Biochemist: The target is 1-deoxy-D-xylulose-5-phosphate synthase from Lactobacillus.

Target sequence: MQRAFDQLSHDVAANDLPVVMMVAGGGISGTSKTHLGIFDQVMISNLPNWIYLAPTNLAEEKAMMKWAIKQRKHPAAIKMPTKAVPENGDAQADYSKIKYQIKPGKDVAVLALGDMYAMLGEKVAHELGATLVNPVSANILDKDALDKLAKENKVIITIEDNVLDGGFGEKVASYLGDQDVKVLNYGQKRVYTDQTPLKDILKDNRLTVEQIVEDVKNA

Starting binder: GSSEALEFFLDILLDEDGEIDKDEFFDEDDDDDDDFIIIVVDPDDGISIYLLVNKNDIKFIAAF

In silico complex, binder last:
């Protein structure tokens, strides 16, 4: 992706070209530091006109692809999950306006992006009795949903399969910054890892059910 | 990887006979404005593949 960034920013974003991009890898992994794919979300998410979609299940991925092909208006990126996801779940016919998919709970809202939804989001929300949110997009916020969640909950957490800096969690925290809610962001710190076991990377970044539940209870 | 992404894309684009599903994805009227580009990016390999899709075929444009 880094080699194509000049074209993605100048040719596609500046001209609002209706390309469909599949991100066929990436996310938090134990690979070498020269092959880390934790930057692609932030590279695309911060370009004008791009819509970055992060499916939580295979049905949602198919729906997002079909929508992206049909819409012919804006450049759209779809993250292919790199971690296990269920075959079925949320899926919408139209992604031109981002709508959060919400399973209600109490006092805490868990916004888990993409493949983090099944891996961590569902489990954390279950342990806390929390509201579970599929936020659908890394870069387009459902502001009406966020305003409601901020009024109904003491703590909002975000979970993403990427670097935190410039990411989804920071966008949520920036939007909610004038509201009476505590926002905790979970993702990878902006450091290089080199052939480190995935479970050690997850633990070092507090990306485990136990660590997130502990942090939320102490918030 | 890029090959799995291409297979997923083709499974969506093609009908049961292996033909482009024109009725779902293309307007029958006039046709040059209905083409689209698909980019397949593998962040782990640093490869980007560009394909031009029209109602009749899929053309390789470039790789970086």
């Amino acid at each position: 992706m880094q080699r194509a960034f000049d074209q993605l920013s100048h040719d596609v974003a500046a001209n609002d070209l209706p390309v469909v991009m599949m991100v066929a890898g990436g996310g938090i992994s134990g690979t070498s530091k020269t092959h880390l794919g934790i930057f692609d979300q932030v590279m695309i998410s911060n370009l004008p006109n791009w819509i970055y979609l992060a499916p939580t299940n295979l049905a949602e991925e198919k729906a997002m692809m079909k929508w992206a092909i049909k819409q012919r208006k804006h450049p759209a990126a779809i993250k292919m999950p790199t971690k296990a996801v269920p075959e079925n779940g949320d899926a919408q016919a139209d992604y031109s306006k981002i709508k959060y998919q919400i399973k209600p709970g109490k006092d805490v809202a868990v916004l888990a992006l993409g493949d983090m939804y099944a891996m961590l989001g569902e489990k954390v929300a279950h342990e806390l009795g929390a509201t579970l949110v599929n936020p659908v997009s890394a870069n387009i916020l459902d502001k009406d949903a966020l305003d409601k969640l901020a009024k109904e909950n003491k703590v909002i957490i975000t979970i993403e399969d990427n670097v935190l800096d410039g990411g989804f969690g920071e966008k949520v925290a920036s939007y909610l910054g004038d509201q009476d809610v505590k926002v905790l962001n979970y993702g990878q710190k902006r450091v290089y890892t080199d052939q480190t076991p995935l479970k050690d990377i997850l633990k070092d970044n507090r990306l485990t059910v136990e660590q997130i539940v502990e942090d939320v209870k102490n918030a | 990887g890029s090959s799995e992404a291409l297979e997923f894309f083709l499974d969506i684009l093609l009908d049961e006979d292996g033909e482009i599903d024109k009725d779902e994805f293309f307007d029958e009227d006039d046709d040059d404005d209905d083409d689209f580009i698909i980019i397949v990016v593998d962040p782990d390999d640093g490869i980007s593949i560009y394909l031009l899709v029209n109602k009749n075929d899929i053309k390789f444009i470039a790789a970086f």

Structural biologist: All the structures, and every verdict on whether binding rises, falls or holds, come from computation rather than measurement.

Biochemist: Is Glu24Lys in the binder a neutral change for binding?

Structural biologist: No, it's predicted to be very detrimental. This loop glutamate forms salt bridges with target Lys66 and Lys70, and the candidate has no reliable pose. A positive charge probably turns attraction into repulsion. The starting design remains the incumbent.

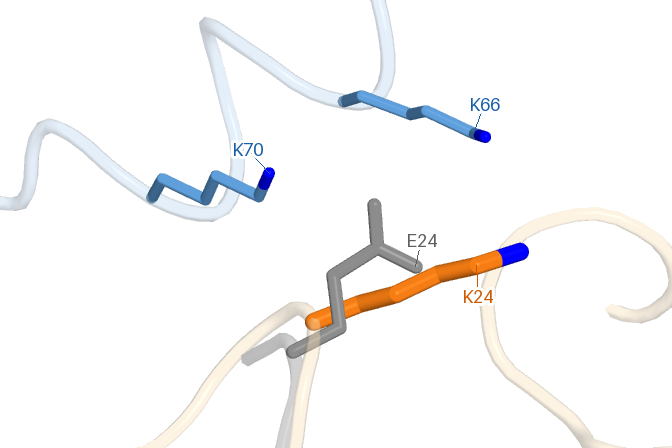
Glu24Lys overlaid on the earlier pose near target Lys66 and Lys70, with the old side chain gray, the new one orange and target residues blue. Only one of the repeated predictions is pictured each time, with dashes for its possible hydrogen bonds; the description keeps to bonds found in a majority of the models.

Biochemist: With Phe25Leu, Phe26Tyr and Asp35His, does the binder become less sticky?

Structural biologist: Yes, far less in the prediction. In the incumbent's loop, Phe25 rests against target Lys66, Ile69 and Lys70, while Phe26 and Asp35 only graze target Arg72. No convincing pose emerges. Losing the Phe25 ring may matter, but the three effects can't be separated.

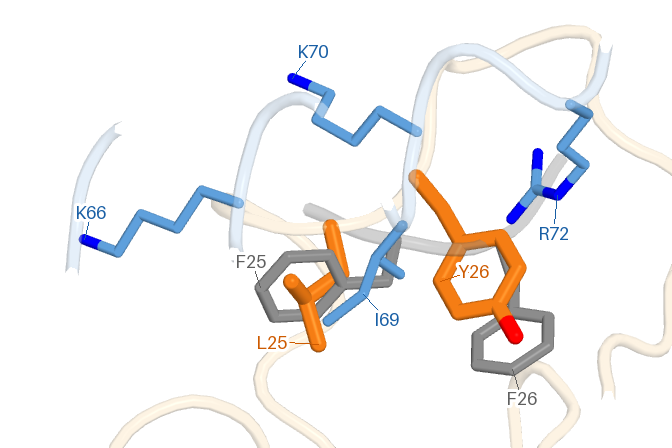
Phe25Leu and Phe26Tyr near target Lys66, Ile69, Lys70 and Arg72.

Biochemist: Briefly, how do Phe36Glu, Ile37Leu and Val40Ala change binding?

Structural biologist: They severely erode predicted binding, leaving the pose uncertain. All lie in the binder's first strand. Phe36 contacts target Ile69 and Arg72, Ile37 makes a backbone hydrogen bond with target Val20, and Val40 hardly reaches the target. A charge beside hydrophobic Ile69 could be costly, though no change is isolated.

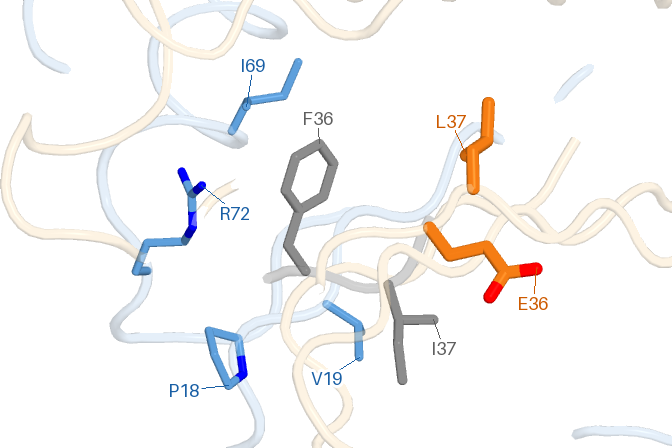
Phe36Glu and Ile37Leu overlaid on the earlier pose near target Pro18, Val19, Ile69 and Arg72.

Biochemist: Is binding gained or reduced with Phe8Trp, Ile38Val and Pro43Leu?

Structural biologist: Greatly reduced, as modelled, and the binder sits differently. Phe8, in its helix, lies against target Met22, Glu61, Lys62, Met65 and Met80, whereas tryptophan only brushes Met80. Strand position 38 loses target Val20, and loop position 43 trades target Val23, Gly25, Gly26 and Asp40 for Phe5. Any of the three could be responsible.

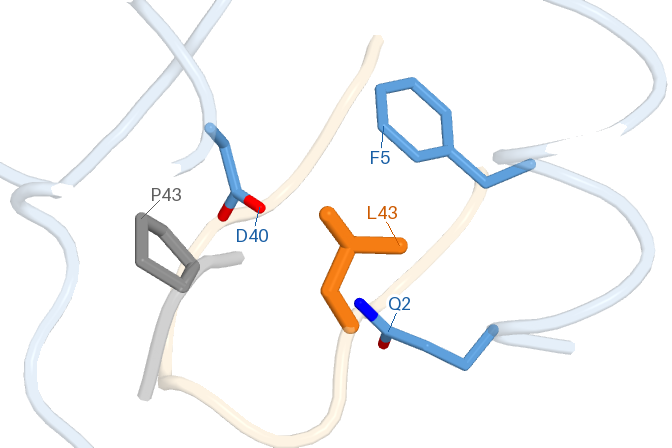
Pro43Leu near target Gln2, Phe5 and Asp40, with the old binder overlaid on the new pose.

Biochemist: How would you classify Phe8Arg, Phe9Val and Ser48Ile together: enhancing, neutral or detrimental?

Structural biologist: Enhancing for predicted affinity, so this becomes the incumbent. Arg8 keeps target Met80 and hydrogen-bonds to the backbone of target Pro81. Val9 keeps target Met22, exchanging Met65 and Ile69 for Met80. In the second strand, Ser48 scarcely meets target Ala4, but isoleucine covers Ala4, Phe5 and Leu8, plausibly burying a hydrophobic patch. The credit belongs to the set.

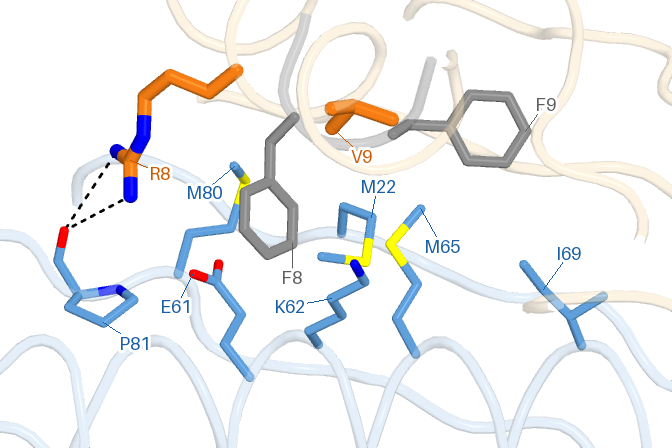
Phe8Arg and Phe9Val among target Met22, Glu61, Lys62, Met65, Ile69, Met80 and Pro81.

Biochemist: Is Asp35Pro neutral?

Structural biologist: No, it's computed to be detrimental. Neither residue holds a lasting target contact from this loop position. Elsewhere, binder Val9 and Leu13 lose target Met80 and Met65 while other contacts form. Proline may constrain the loop, but the contacts give no clear explanation.

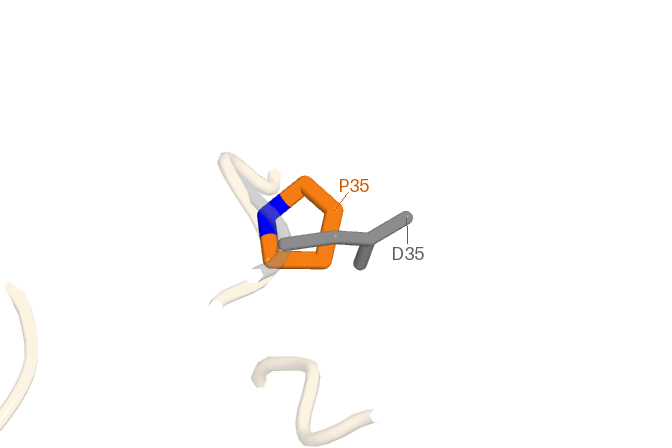
Asp35Pro, with no target residue close enough to draw.

Biochemist: Does Val40Ser make the binder less sticky?

Structural biologist: Yes, much less, by prediction. Valine only skims target Met22. With serine the pose shifts, and position 40 makes backbone hydrogen bonds to target Val20 and Met22, while binder Ile37 loses its bond to Val20. This suggests the strand pairing slips. Valine favors strand geometry and may keep it aligned.

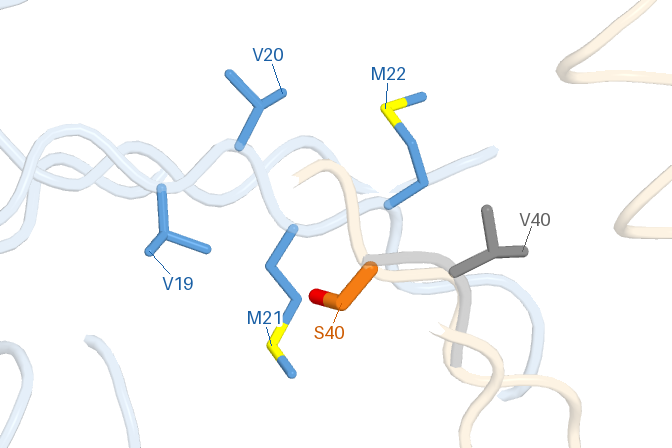
Val40Ser beside target Val19, Val20, Met21 and Met22.

Biochemist: What does Phe36Val do?

Structural biologist: It boosts predicted binding and is carried forward. Valine keeps target Arg72 but gives up Ile69, which binder Phe26 now reaches. Binder Ile37 gains target Val19, and the Glu24 backbone bonds to target Lys70. A smaller, strand-favoring residue may let its neighbors settle better.

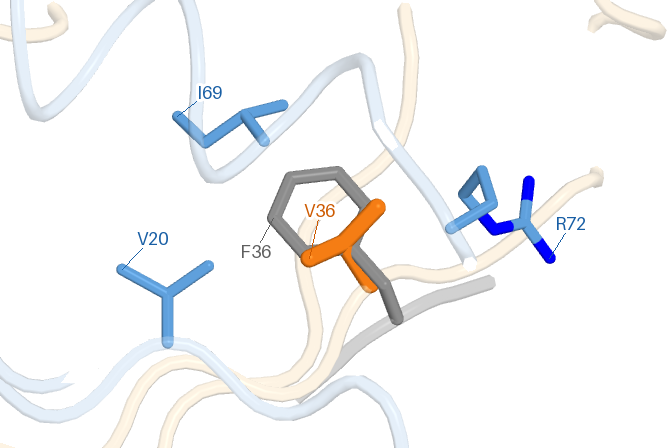
Phe36Val near target Val20, Ile69 and Arg72.

Biochemist: Is binding gained or reduced with Phe25Leu, Phe26Leu and Asp44Ser?

Structural biologist: Sharply reduced in the model. Phe25 now spans target Lys62, Met65, Lys66 and Ile69, and leucine retains only Lys66. Leu26 loses target Ile69. Loop position 44 swaps target Gly25 and a hydrogen bond to the Gly26 backbone for contact with His35. Thinner coverage of the target helix is a likely contributor.

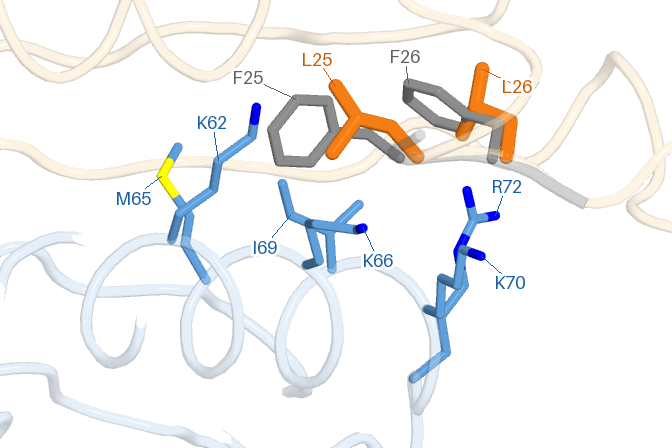
Phe25Leu and Phe26Leu near target Lys62, Met65, Lys66, Ile69, Lys70 and Arg72.

Biochemist: Is Phe26Gln alone enhancing, neutral or detrimental?

Structural biologist: Strongly detrimental to predicted affinity. The ring lies on target Ile69, whereas glutamine merely grazes Lys70. Its polar amide is probably a poor substitute for that hydrophobic cover, and a new backbone bond from binder Asp35 to target Arg72 doesn't compensate.

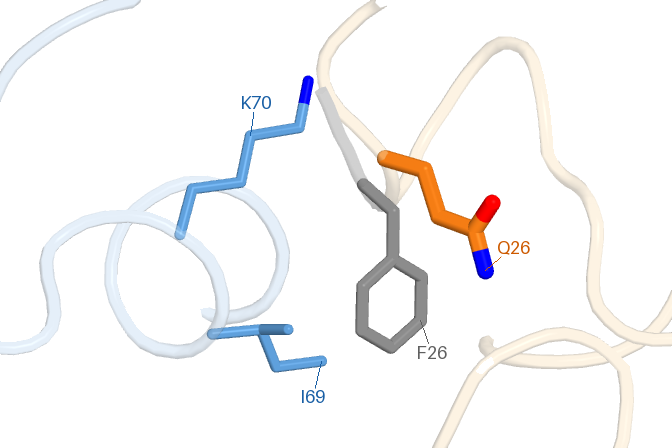
Phe26Gln near target Ile69 and Lys70.

Biochemist: Does Glu24Trp leave binding unaffected?

Structural biologist: No, it's expected to weaken it. Glutamate's salt bridge to target Lys66 and backbone bond to Lys70 give way to packing on Lys62, Met65, Lys66 and Ile69. But binder Phe25 loses the first three of those, so tryptophan seems to displace its neighbor more than add coverage.

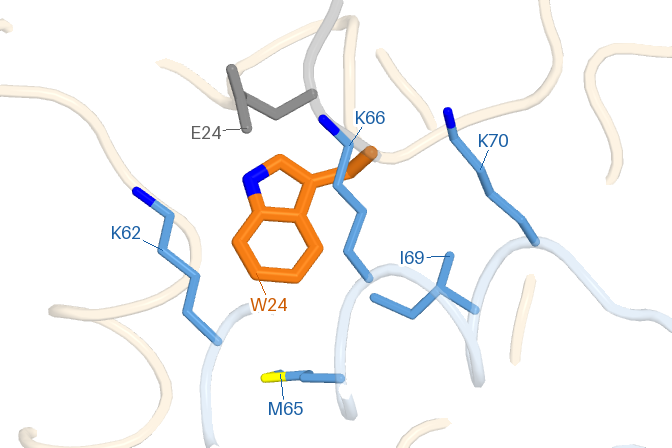
Glu24Trp near target Lys62, Met65, Lys66, Ile69 and Lys70.

Biochemist: Is the Pro43Phe variant less sticky?

Structural biologist: No, it's predicted to be stickier, and it becomes the incumbent. Proline touches target Val23, Gly25 and Asp40. Phenylalanine keeps Val23 and Asp40, adds Met1 and Phe5, and makes a backbone hydrogen bond with Ala24. Both the ring's hydrophobic reach and a backbone NH, which proline lacks, may help. The earlier leucine here came with other changes, so it isn't a fair comparison.

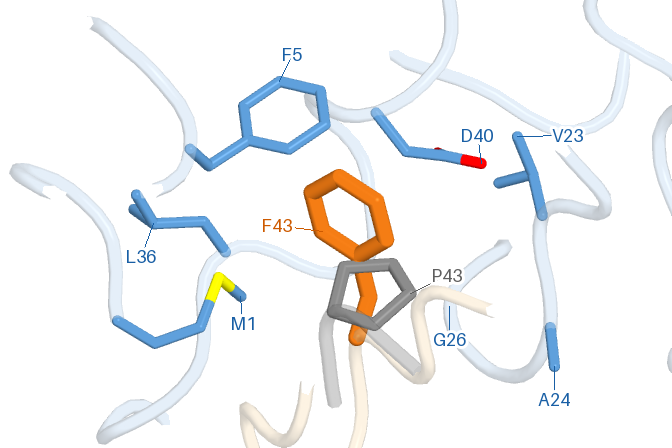
Pro43Phe among target Met1, Phe5, Val23, Ala24, Gly26, Leu36 and Asp40.

Biochemist: How does Leu13Phe change binding?

Structural biologist: It erodes modelled binding. This helix position moves from target Met65 to Ile69. Binder Val9 loses target Met80 and Ile12 loses Glu61, although other contacts appear. The bulkier ring may nudge the helix into a poorer fit.

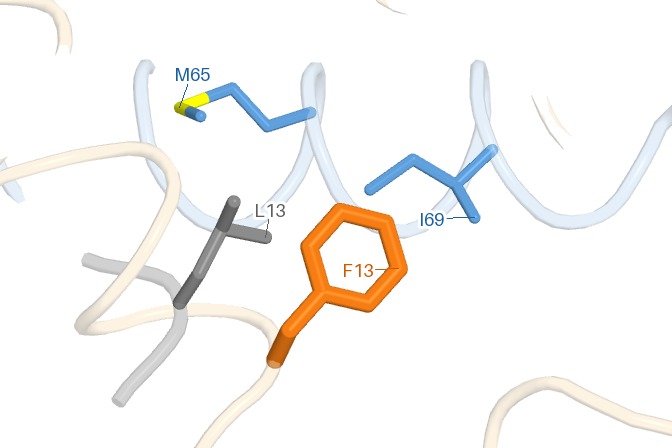
Leu13Phe near target Met65 and Ile69.

Biochemist: Is binding gained or reduced with Leu13Ile, Phe25Lys and Gly46Arg?

Structural biologist: Heavily reduced, according to the prediction. Ile13 loses target Met65, and Lys25 keeps none of the ring's contacts. Arg46, in the second strand, replaces a faint touch on target Met1 with a hydrogen bond to the Thr34 backbone. Placing lysine by a lysine-rich helix looks unfavorable, but it isn't tested alone.

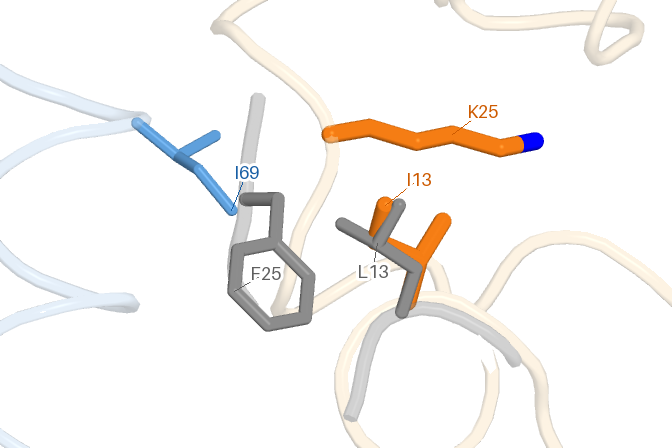
Phe25Lys and Leu13Ile near target Ile69, with the old binder overlaid on the new pose.

Biochemist: How would you classify Phe25Ala?

Structural biologist: Detrimental, as computed. Alanine gives up target Lys62, Met65, Lys66 and Ile69 and just brushes Lys70, while binder Asp27 loses its salt bridge to Lys70. This single change supports a role for the ring, which can cover both hydrophobic side chains and the lysines' carbon stems.

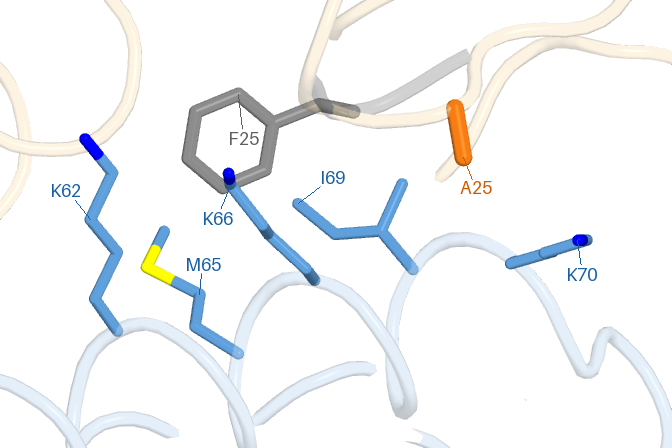
Phe25Ala near target Lys62, Met65, Lys66, Ile69 and Lys70.

Biochemist: Are Glu24Thr, Asp34Arg and Ile37Leu neutral together?

Structural biologist: Yes, roughly neutral for predicted binding, so the incumbent stays. Thr24 touches target Lys66 without the salt bridge. Loop position 34 goes from grazing target Arg72 to lying against it, despite their like charges. Leu37 preserves the contact with target Val19 and the backbone bond to Val20. The salt bridge seems dispensable here, though the effects could offset one another.

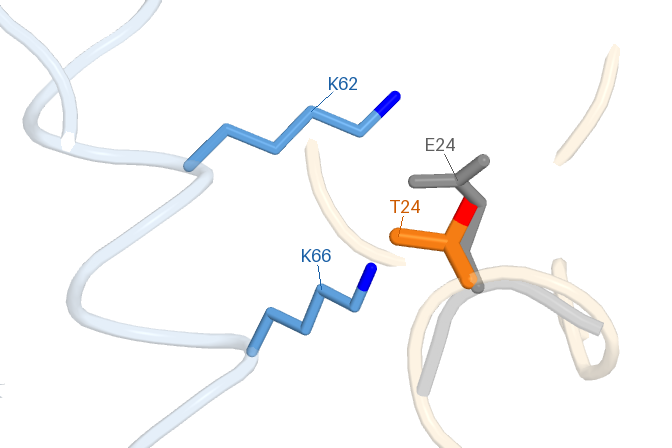
Glu24Thr near target Lys62 and Lys66.

Biochemist: Which design comes out best overall?

Structural biologist: The one carrying Phe8Arg, Phe9Val, Phe36Val, Pro43Phe and Ser48Ile. Its predicted binding is far better than the start's, with a confidently modelled interface.

Final binder: GSSEALERVLDILLDEDGEIDKDEFFDEDDDDDDDVIIIVVDFDDGIIIYLLVNKNDIKFIAAF

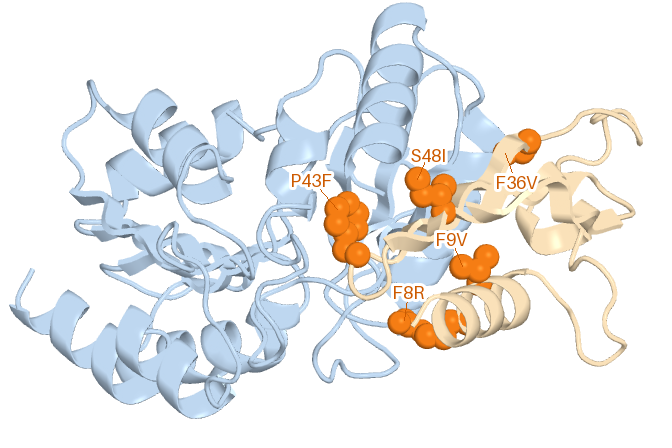
The whole final complex, with the target pale blue, the binder pale orange and side chains that differ from the start as orange spheres.

Biochemist: What does this target want from a binder?

Structural biologist: The predictions favor a strand whose backbone pairs with target Val20, Met22 and Ala24 through binder Ile37, Ile39, Val41 and Phe43, with valine at 36 and 40. They favor hydrophobic side chains at 43 and 48, here phenylalanine and isoleucine, around target Met1 and Phe5.

On the target helix from Glu61 to Lys70, they favor aromatic rings at binder 25 and 26 and medium-sized aliphatic residues at 12 and 13, with Glu24 and Asp27 facing the lysines. Binder Arg8 and Val9, which arrive together with Ile48, cover target Met80, and Arg8 also pairs with target Glu61.

They disfavor lysine or tryptophan at 24, shrinking 25, a polar residue at 26, phenylalanine at 13, proline at 35 and serine at 40, even though those last two positions have little direct contact with the target.